# An antibody Fv against an Arthrobacter HPt domain

A glutamate on one of the target's helices stands out at this site: in the starting model, the antibody's CDR-H2 loop wrapped around it with a tyrosine and neighbouring serines. The target is an HPt domain-containing protein from Arthrobacter, possibly just one domain of it. All structures and binding effects here came from prediction, not laboratory measurement.

Target: MCGRPIDGQEGGSNMPKVAPLVSLEALRRLAAELEDEETCRTFVGSFIGTWDERQARLRQAIQASDAKAAMDVVLSVKVSSAMAGAGRLSQLAGNLQVMLLRLGEDIRTSCTMDLFEEIRACGCATMVQLQADYLEPQTGDRGI

Starting Fv: VH: EVQLVESGGGLVQPGGSLRLSCAASGFSISGISIHWVRQAPGKGLEWVGLIYDSSLTIIYDPKFQDRATISADNSKNTAYLQMNSLRAEDTAVYYCARISSDDPDYWGQGTLVTVSS VL: DIQMTQSPSSLSASVGDRVTITCRASRDISNYLNWYQQKPGKAPKVLIYYADNLAEGVPSRFSGSGSGTDYTLTISSLQPEDFATYYCLQSLNGIGTFGQGTKVEIK

Modelled complex:
Amino acid sequence: MCGRPIDGQEGGSNMPKVAPLVSLEALRRLAAELEDEETCRTFVGSFIGTWDERQARLRQAIQASDAKAAMDVVLSVKVSSAMAGAGRLSQLAGNLQVMLLRLGEDIRTSCTMDLFEEIRACGCATMVQLQADYLEPQTGDRGI
Amino acid sequence: EVQLVESGGGLVQPGGSLRLSCAASGFSISGISIHWVRQAPGKGLEWVGLIYDSSLTIIYDPKFQDRATISADNSKNTAYLQMNSLRAEDTAVYYCARISSDDPDYWGQGTLVTVSS
Amino acid sequence: DIQMTQSPSSLSASVGDRVTITCRASRDISNYLNWYQQKPGKAPKVLIYYADNLAEGVPSRFSGSGSGTDYTLTISSLQPEDFATYYCLQSLNGIGTFGQGTKVEIK
């Protein structure tokens, strides 16, 4: 099986620290930077609403061995997840970024697909938690 | 070559607990998901949950979330399922599996848990 | 949460028959669907992954098709060793959901 690159950390036998799934503190800072809680809620809603499309684009790029398209999507996931307080998802996207740089042009590997699958699972869990913990029930039940 | 082996089944009294092991050989559980699936006698397959140990991504079917705990120990290349407050309907063969949307699966042989007084 | 409806629940067939089994999801599952065969006392065996990819070592008489909400497992010419129970599994959102199973019996 595959060794996993870990963005921003080097270590032998030590497990890296795992970022939280959702940071409400990060979301409070984003709302303050935007000077508008409603704009922040709209951003988070859009982040949740576009997740299915982004993961599908990432899978397609990897399956087609399209390194440019895969890198574009993974960087978008890394940055938007960090902004949305989704540190764990952002960290996994960073790990995939490092793997893609290592592989160069032939990115269709079982290791790449395994990390994509982990990103997909983490992303789904992240969107559920953002809906439950940040968007609150008054914005409606999203049918989880 | 690649193998998953469940253990820890047996007879348990109602209200008791089980702790099942899923030992992997021929591959590392780091970076892949390990799934737990059960099957009551004469019934269909029922998905319990999964773990990615590398990111501590753990997902449960909601019906088990309040009494199941899935964990892993990388140093033993082993995943675990703990279930508490067992009832007769928890009698089943419990499987662990590596399930993928891109590669073929690997399944263990299953371990039988019987909940009976 | 995603519901899976598998049909039929059972069927009787003869060797040589063409058999089809369907699974319908409550929403689009984007080909995140696997098909499994299970014989009594054995672990499930994957036949098809990601809707239509034949698993290694599985005979070519098995095929998967479908997209969106509707998926089909086809056995083009049933063999004696194919009498078993078949399940679909969706995994779109990380949470797995099995269909109820289809028991294929000798007629």
């Amino acid at each position: 099986m595959c060794g996993r690159p870990i963005d921003g950390q080097e270590g032998g036998s030590n497990m890296p620290k795992v970022a939280p799934l959702v940071s409400l503190e990060a979301l409070r800072r984003l709302a303050a930077e935007l000077e508008d809680e409603e704009t922040c809620r709209t951003f988070v809603g859009s982040f949740i609403g576009t997740w299915d499309e982004r993961q599908a684009r990432l899978r397609q790029a990897i399956q087609a061995s399209d390194a440019k398209a895969a890198m574009d999507v993974v960087l978008s996931v890394k940055v938007s997840s960090a902004m949305a307080g989704a540190g764990r998802l952002s960290q996994l996207a960073g790990n995939l970024q490092v793997m893609l740089l290592r592989l160069g042009e032939d990115i269709r590997t079982s290791c790449t697909m395994d990390l994509f699958e982990e990103i997909r699972a983490c992303g789904c869990a992240t969107m559920v938690q953002l809906q439950a913990d940040y968007l609150e029930p008054q914005t409606g039940d999203r049918g989880i | 070559e690649v193998q998953l082996v469940e253990s820890g089944g047996g007879l348990v009294q109602p209200g008791g607990s089980l702790r099942l092991s899923c030992a992997a050989s021929g591959f590392s559980i780091s970076g892949i998901s390990i799934h737990w699936v059960r099957q009551a006698p004469g019934k269909g397959l029922e998905w319990v949950g999964l773990i990615y140990d590398s990111s501590l991504t753990i997902i449960y079917d909601p019906k088990f979330q309040d009494r199941a705990t899935i964990s892993a120990d990388n140093s033993k290349n082993t995943a675990y399922l703990q279930m508490n407050s067992l009832r007769a309907e928890d009698t089943a063969v419990y499987y662990c599996a590596r399930i993928s949307s891109d590669d073929p699966d690997y399944w263990g042989q299953g371990t039988l848990v019987t909940v009976s007084s | 949460d995603i519901q899976m409806t598998q049909s039929p629940s059972s069927l009787s067939a003869s060797v040589g028959d063409r058999v089809t089994i369907t699974c319908r999801a409550s929403r689009d599952i984007s080909n995140y669907l696997n098909w499994y065969q299970q014989k009594p006392g054995k672990a499930p065996k994957v036949l098809i992954y990601y809707a239509d990819n034949l698993a290694e070592g599985v005979p070519s008489r098995f095929s998967g098709s479908g997209s969106g909400t509707d998926y089909t497992l086809t056995i083009s010419s049933l063999q004696p060793e194919d009498f078993a129970t078949y399940y679909c599994l969706q995994s779109l959102n990380g949470i797995g959901t099995f269909g109820q199973g289809t028991k294929v019996e000798i007629k």

HC and LC mark the binder's heavy and light chains, each numbered sequentially, and all other residues belong to the target. The glutamate was E118. Nearby, CDR-H3 reached R59, D114 and E117, while the light chain met R59 and R120.

## 1. HC Y52→K/I59→M

I'd call HC Y52→K/I59→M a heavy loser for predicted binding. In CDR-H2, HC Y52 had rested against E118 and A121, and HC I59 against A121. The variant could not be placed reliably, so any pairing of lysine with E118 remained speculative.

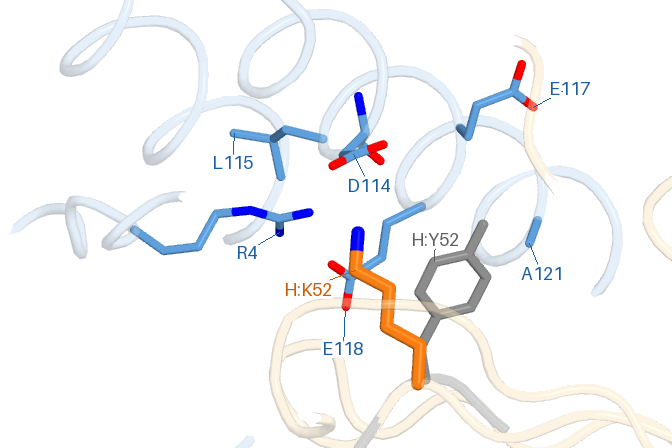
HC Y52→K overlaid on the earlier pose near E118 and A121, with the old side chain gray, the new one orange and target residues blue. These views use one predicted model apiece and draw its polar contacts as dashes; a bond that most other predictions lack is treated as absent in the text.

## 2. HC Y52→L/D53→L

The HC Y52→L/D53→L variant's engagement with the target likely faded sharply. HC L52 kept the tyrosine's partners and added C122, while HC L53 only grazed E118 from a previously uninvolved position. The pose shifted, and despite new hydrogen bonds elsewhere, those from HC L56 to R88 and LC Y32 to R59 disappeared. Preserving local packing was apparently not enough.

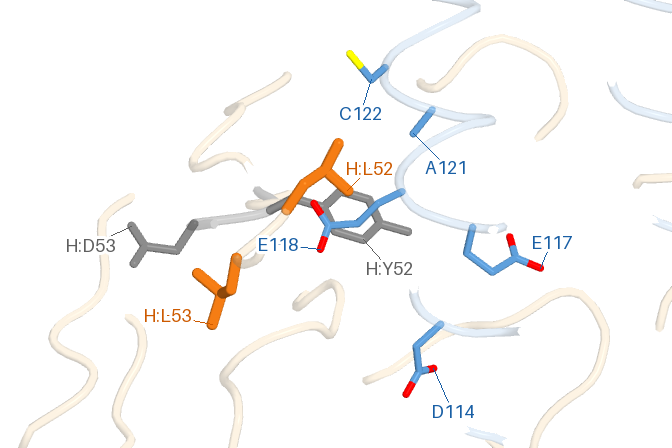
HC Y52→L/D53→L beside E118, A121 and C122.

## 3. HC S54→N/T57→W

Under HC S54→N/T57→W, predicted affinity fell steeply. HC S54 had hydrogen-bonded to E118, and HC T57 had lain against A121. No dependable pose emerged. Larger side chains may have crowded this stretch of CDR-H2, though neither could be blamed alone.

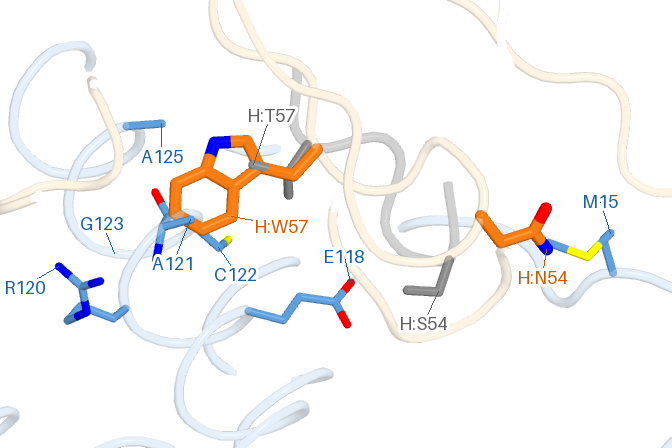
HC S54→N/T57→W overlaid on the earlier pose near E118, A121 and C122.

## 4. HC Y52→H/S54→T

I'd rate HC Y52→H/S54→T a large setback for modelled binding. Histidine still touched E118 but no longer A121, and threonine, despite its hydroxyl, did not reproduce the serine's bond to E118. LC Y32 and LC Y50 also lost their hydrogen bonds to R59, suggesting that modest CDR-H2 changes could unsettle the light chain's fit.

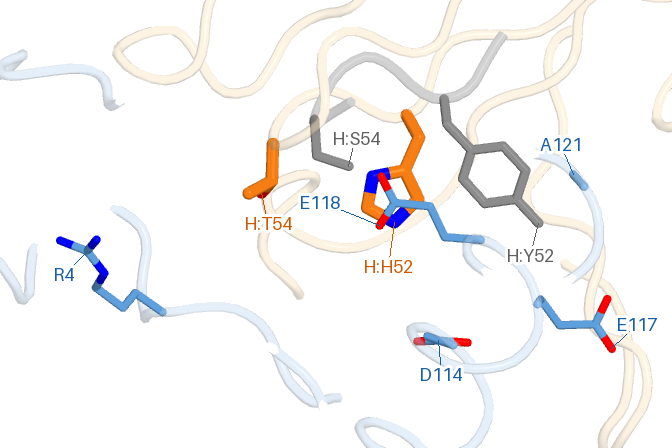
HC Y52→H/S54→T near E118 and A121.

## 5. HC G31→N/S55→V

The HC G31→N/S55→V variant's hold on the target likely weakened greatly, and its pose was uncertain. The backbone of HC G31, in CDR-H1, had bonded to R4. HC S55 had touched L92 and bonded to E118 through both backbone and side chain. Valine lacks the hydroxyl, a plausible cost, although replacing a flexible glycine may also have mattered.

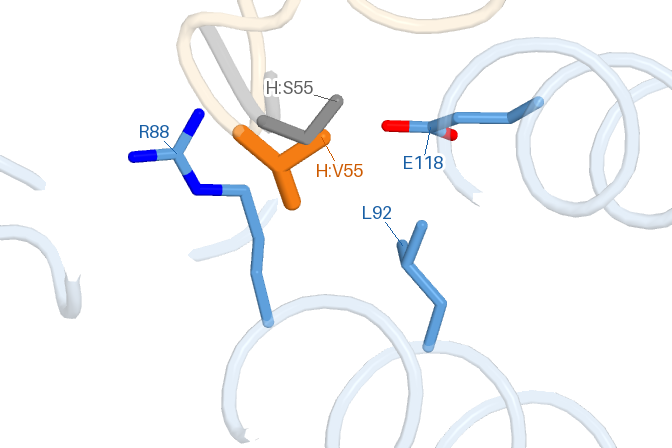
HC S55→V near R88, L92 and E118.

## 6. LC Y32→R/S91→R

With LC Y32→R/S91→R, computed affinity dropped far, and no convincing pose was found. LC Y32, in CDR-L1, had packed against R59 and R120 and hydrogen-bonded to R59. The backbone of LC S91, in CDR-L3, had bonded to R120. Bringing arginines to an already positive patch probably introduced repulsion.

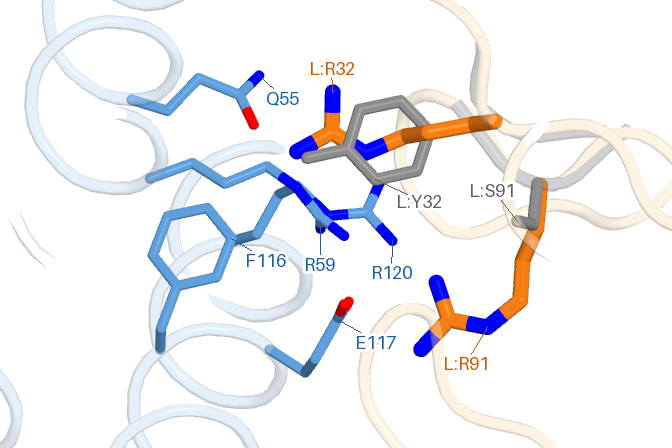
LC Y32→R/S91→R overlaid on the earlier pose near R59 and R120.

## 7. HC S54→N/I59→D

I'd judge HC S54→N/I59→D far poorer for predicted binding. It replaced the serine bonded to E118 and put a charge where isoleucine had covered the nonpolar A121. With the pose unresolved, the cause stayed open, but every variant lacking HC S54 had now fared badly.

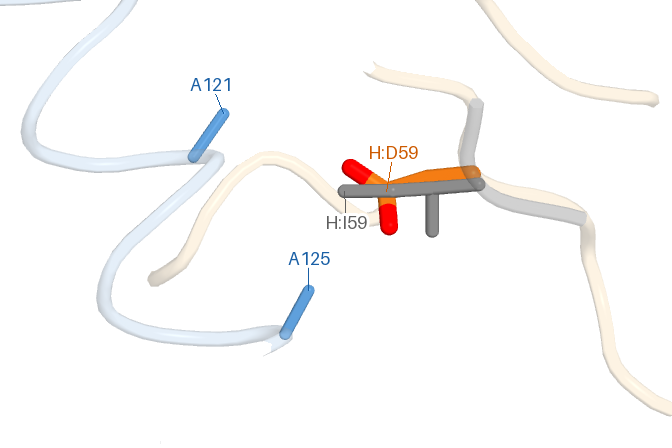
HC I59→D overlaid on the earlier pose near A121 and A125.

## 8. LC Y32→M/S91→D

The LC Y32→M/S91→D variant's engagement likely declined markedly. LC D91 kept the backbone bond to R120 and added a salt bridge, but sat close to the likewise negative E117. Methionine retained the tyrosine's packing on R120 while giving up R59. The pose moved, breaking the bonds from LC Y50 to R59 and LC L92 to R120. The salt bridge seemingly could not cover those costs.

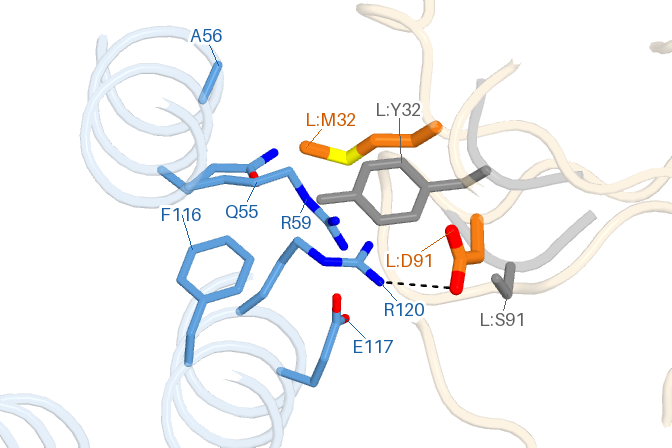
LC Y32→M/S91→D among R59, E117 and R120.

## 9. HC S55→T/D103→S

Under HC S55→T/D103→S, predicted affinity moved downward, clearly but less severely than in earlier rounds. Threonine kept the side-chain bond to E118 and the contact with L92, and added R88, but lost the backbone bond to E118. In CDR-H3, HC S103 removed a negative charge near D114 without finding a steady partner. HC D102 gained a salt bridge to R59, while LC Y32 let go of that arginine and HC L56 left V18. The starting Fv remained the best design so far.

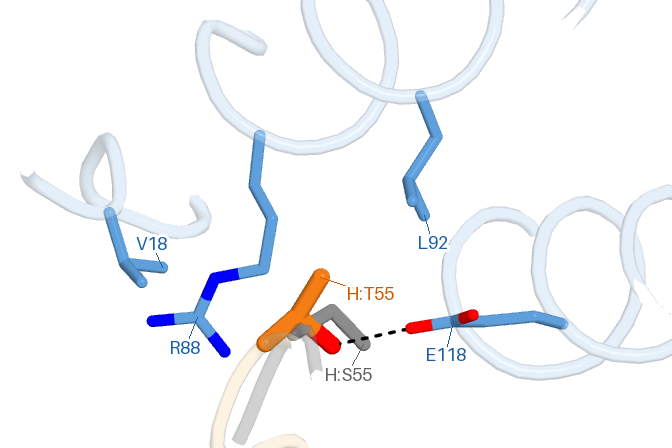
HC S55→T beside R88, L92 and E118.

## 10. HC S101→Y/LC Y50→E

I'd count HC S101→Y/LC Y50→E as a major loss for predicted binding. The CDR-H3 serine had linked R59 and E117 by hydrogen bonds, whereas tyrosine leaned on E117 and bonded to R120. In CDR-L2, glutamate traded the old tyrosine's packing and hydrogen bond at R59 for a salt bridge and a bond to Q63. Like LC D91, however, it ended up near E117, where repulsion may have offset the gain.

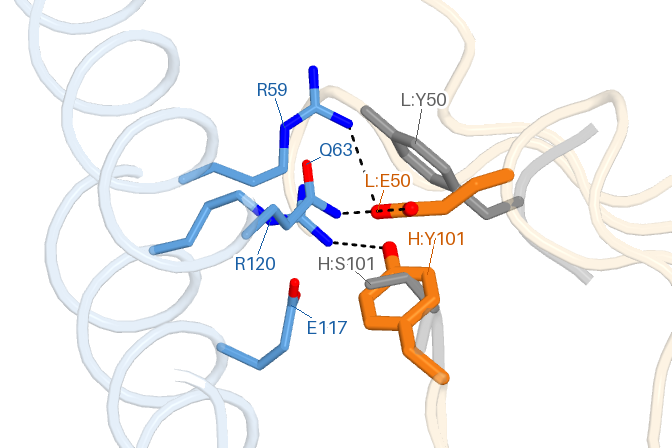
HC S101→Y/LC Y50→E among R59, Q63, E117 and R120.

## 11. HC S30→Y/D102→F

The HC S30→Y/D102→F variant's engagement likely intensified, making it the best design so far, and both substitutions were kept. HC D102 had bonded to Q63 and touched M113. Phenylalanine gave up the bond but spread across R59, Q63, M113, F116 and E117, a surface whose nonpolar groups and long side chains can suit a ring. In CDR-H1, HC Y30 merely brushed I6, where serine had made no steady contact, and HC T57 slipped off A121. The ring at HC 102 was the likelier contributor, though it was not tested alone.

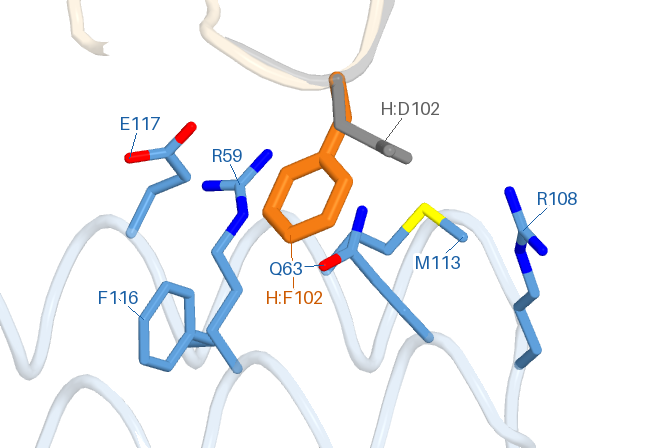
HC D102→F near R59, Q63, M113, F116 and E117.

## 12. HC Y52→K/LC G94→D

Under HC Y52→K/LC G94→D, computed affinity sank far below the best design so far. HC Y52 had been packing against E118 and A121 and bonding to the backbone of E117, while LC G94, in CDR-L3, had only skimmed C124. As in round 1, a variant with this lysine had no trustworthy pose, hinting that opposite charge could not stand in for the tyrosine.

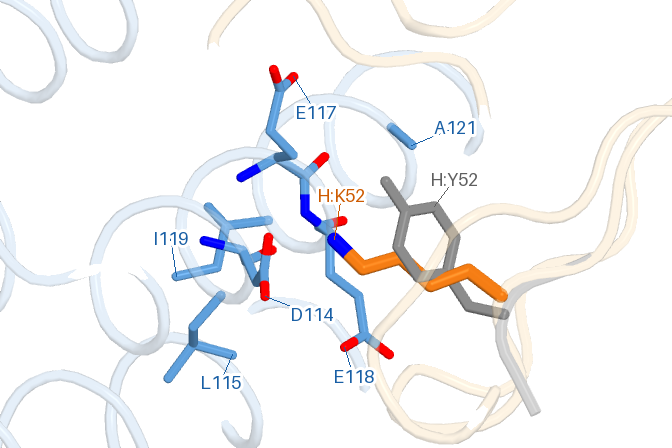
HC Y52→K overlaid on the earlier pose near E117, E118 and A121.

## 13. HC F102→S/LC Y32→E

I'd call HC F102→S/LC Y32→E a decided loser for modelled binding. Serine touched M113 and bonded to E117 but lost most of the ring's packing. LC E32 formed a salt bridge with R120 yet abandoned R59. The backbone bonds from HC S101 to R59 and from LC S91 and LC L92 to R120 also vanished. New polar contacts apparently did not compensate for removing both rings.

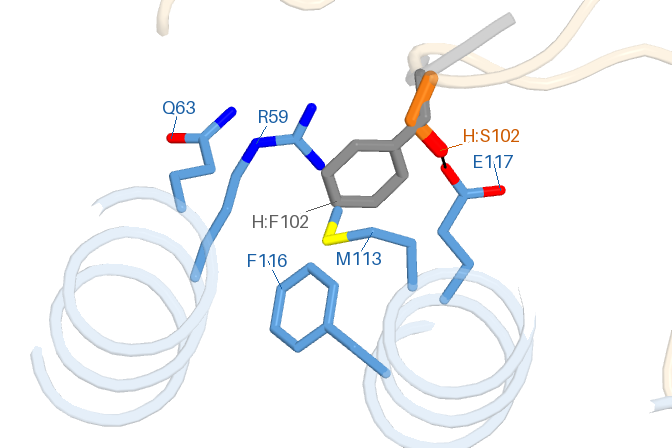
HC F102→S near M113, F116 and E117.

## 14. HC P104→N/LC L92→S

The HC P104→N/LC L92→S variant's engagement likely strengthened, and both substitutions were kept. HC 104, in CDR-H3, had no steady target contact before or after. LC S92 preserved the leucine's bond to R120, which needed only the backbone. HC D103 no longer sat near the like-charged D114, and LC R27 lost a salt bridge to D52. These contacts did not clearly explain the gain.

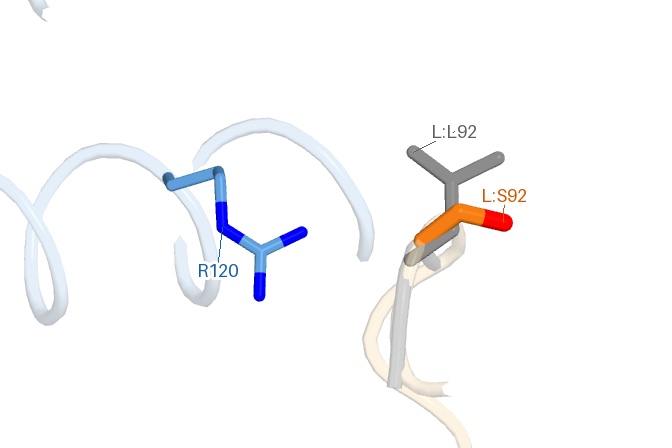
LC L92→S beside R120.

## What this target wants

The best design overall carried HC S30→Y/D102→F/P104→N and LC L92→S. It was predicted to bind far better than the start, with a confidently modelled interface.

Final Fv: VH: EVQLVESGGGLVQPGGSLRLSCAASGFSIYGISIHWVRQAPGKGLEWVGLIYDSSLTIIYDPKFQDRATISADNSKNTAYLQMNSLRAEDTAVYYCARISSFDNDYWGQGTLVTVSS VL: DIQMTQSPSSLSASVGDRVTITCRASRDISNYLNWYQQKPGKAPKVLIYYADNLAEGVPSRFSGSGSGTDYTLTISSLQPEDFATYYCLQSSNGIGTFGQGTKVEIK

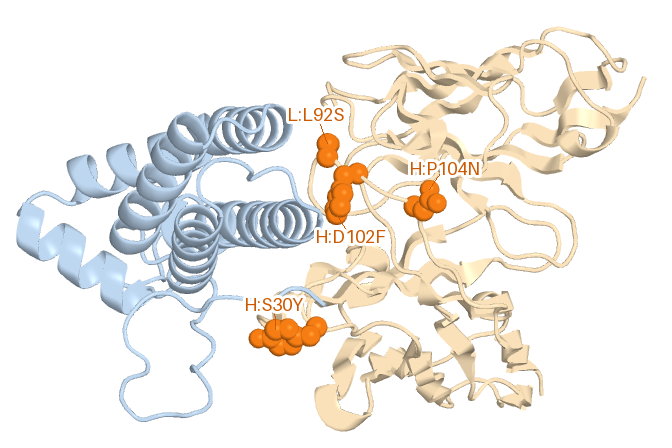
The final complex, with the target pale blue, the binder pale orange and the changed side chains as orange spheres.

Substitutions always came in pairs, so individual preferences are inferences. Around E118, the predictions favored keeping HC Y52 for packing and backbone hydrogen bonding, with the small hydroxyl side chains of HC S54 and HC S55 alongside. Nonpolar HC L56 covered V18, and HC I59 covered A121 and A125.

In CDR-H3, they favored a small polar HC S101 between R59 and E117, HC R98 paired with D114, and an aromatic HC 102, which finally lay against S110, M113, D114 and E117. On the light chain, they favored LC Y32 and LC Y50 against R59, with the backbones of LC S91 and LC S92 holding R120.

They disfavored enlarging the CDR-H2 serines, replacing the interface tyrosines, and adding charges around R59, E117 and R120. Opposite charges lie close together there, and every variant that put a new acid against those arginines lost predicted affinity despite forming a salt bridge.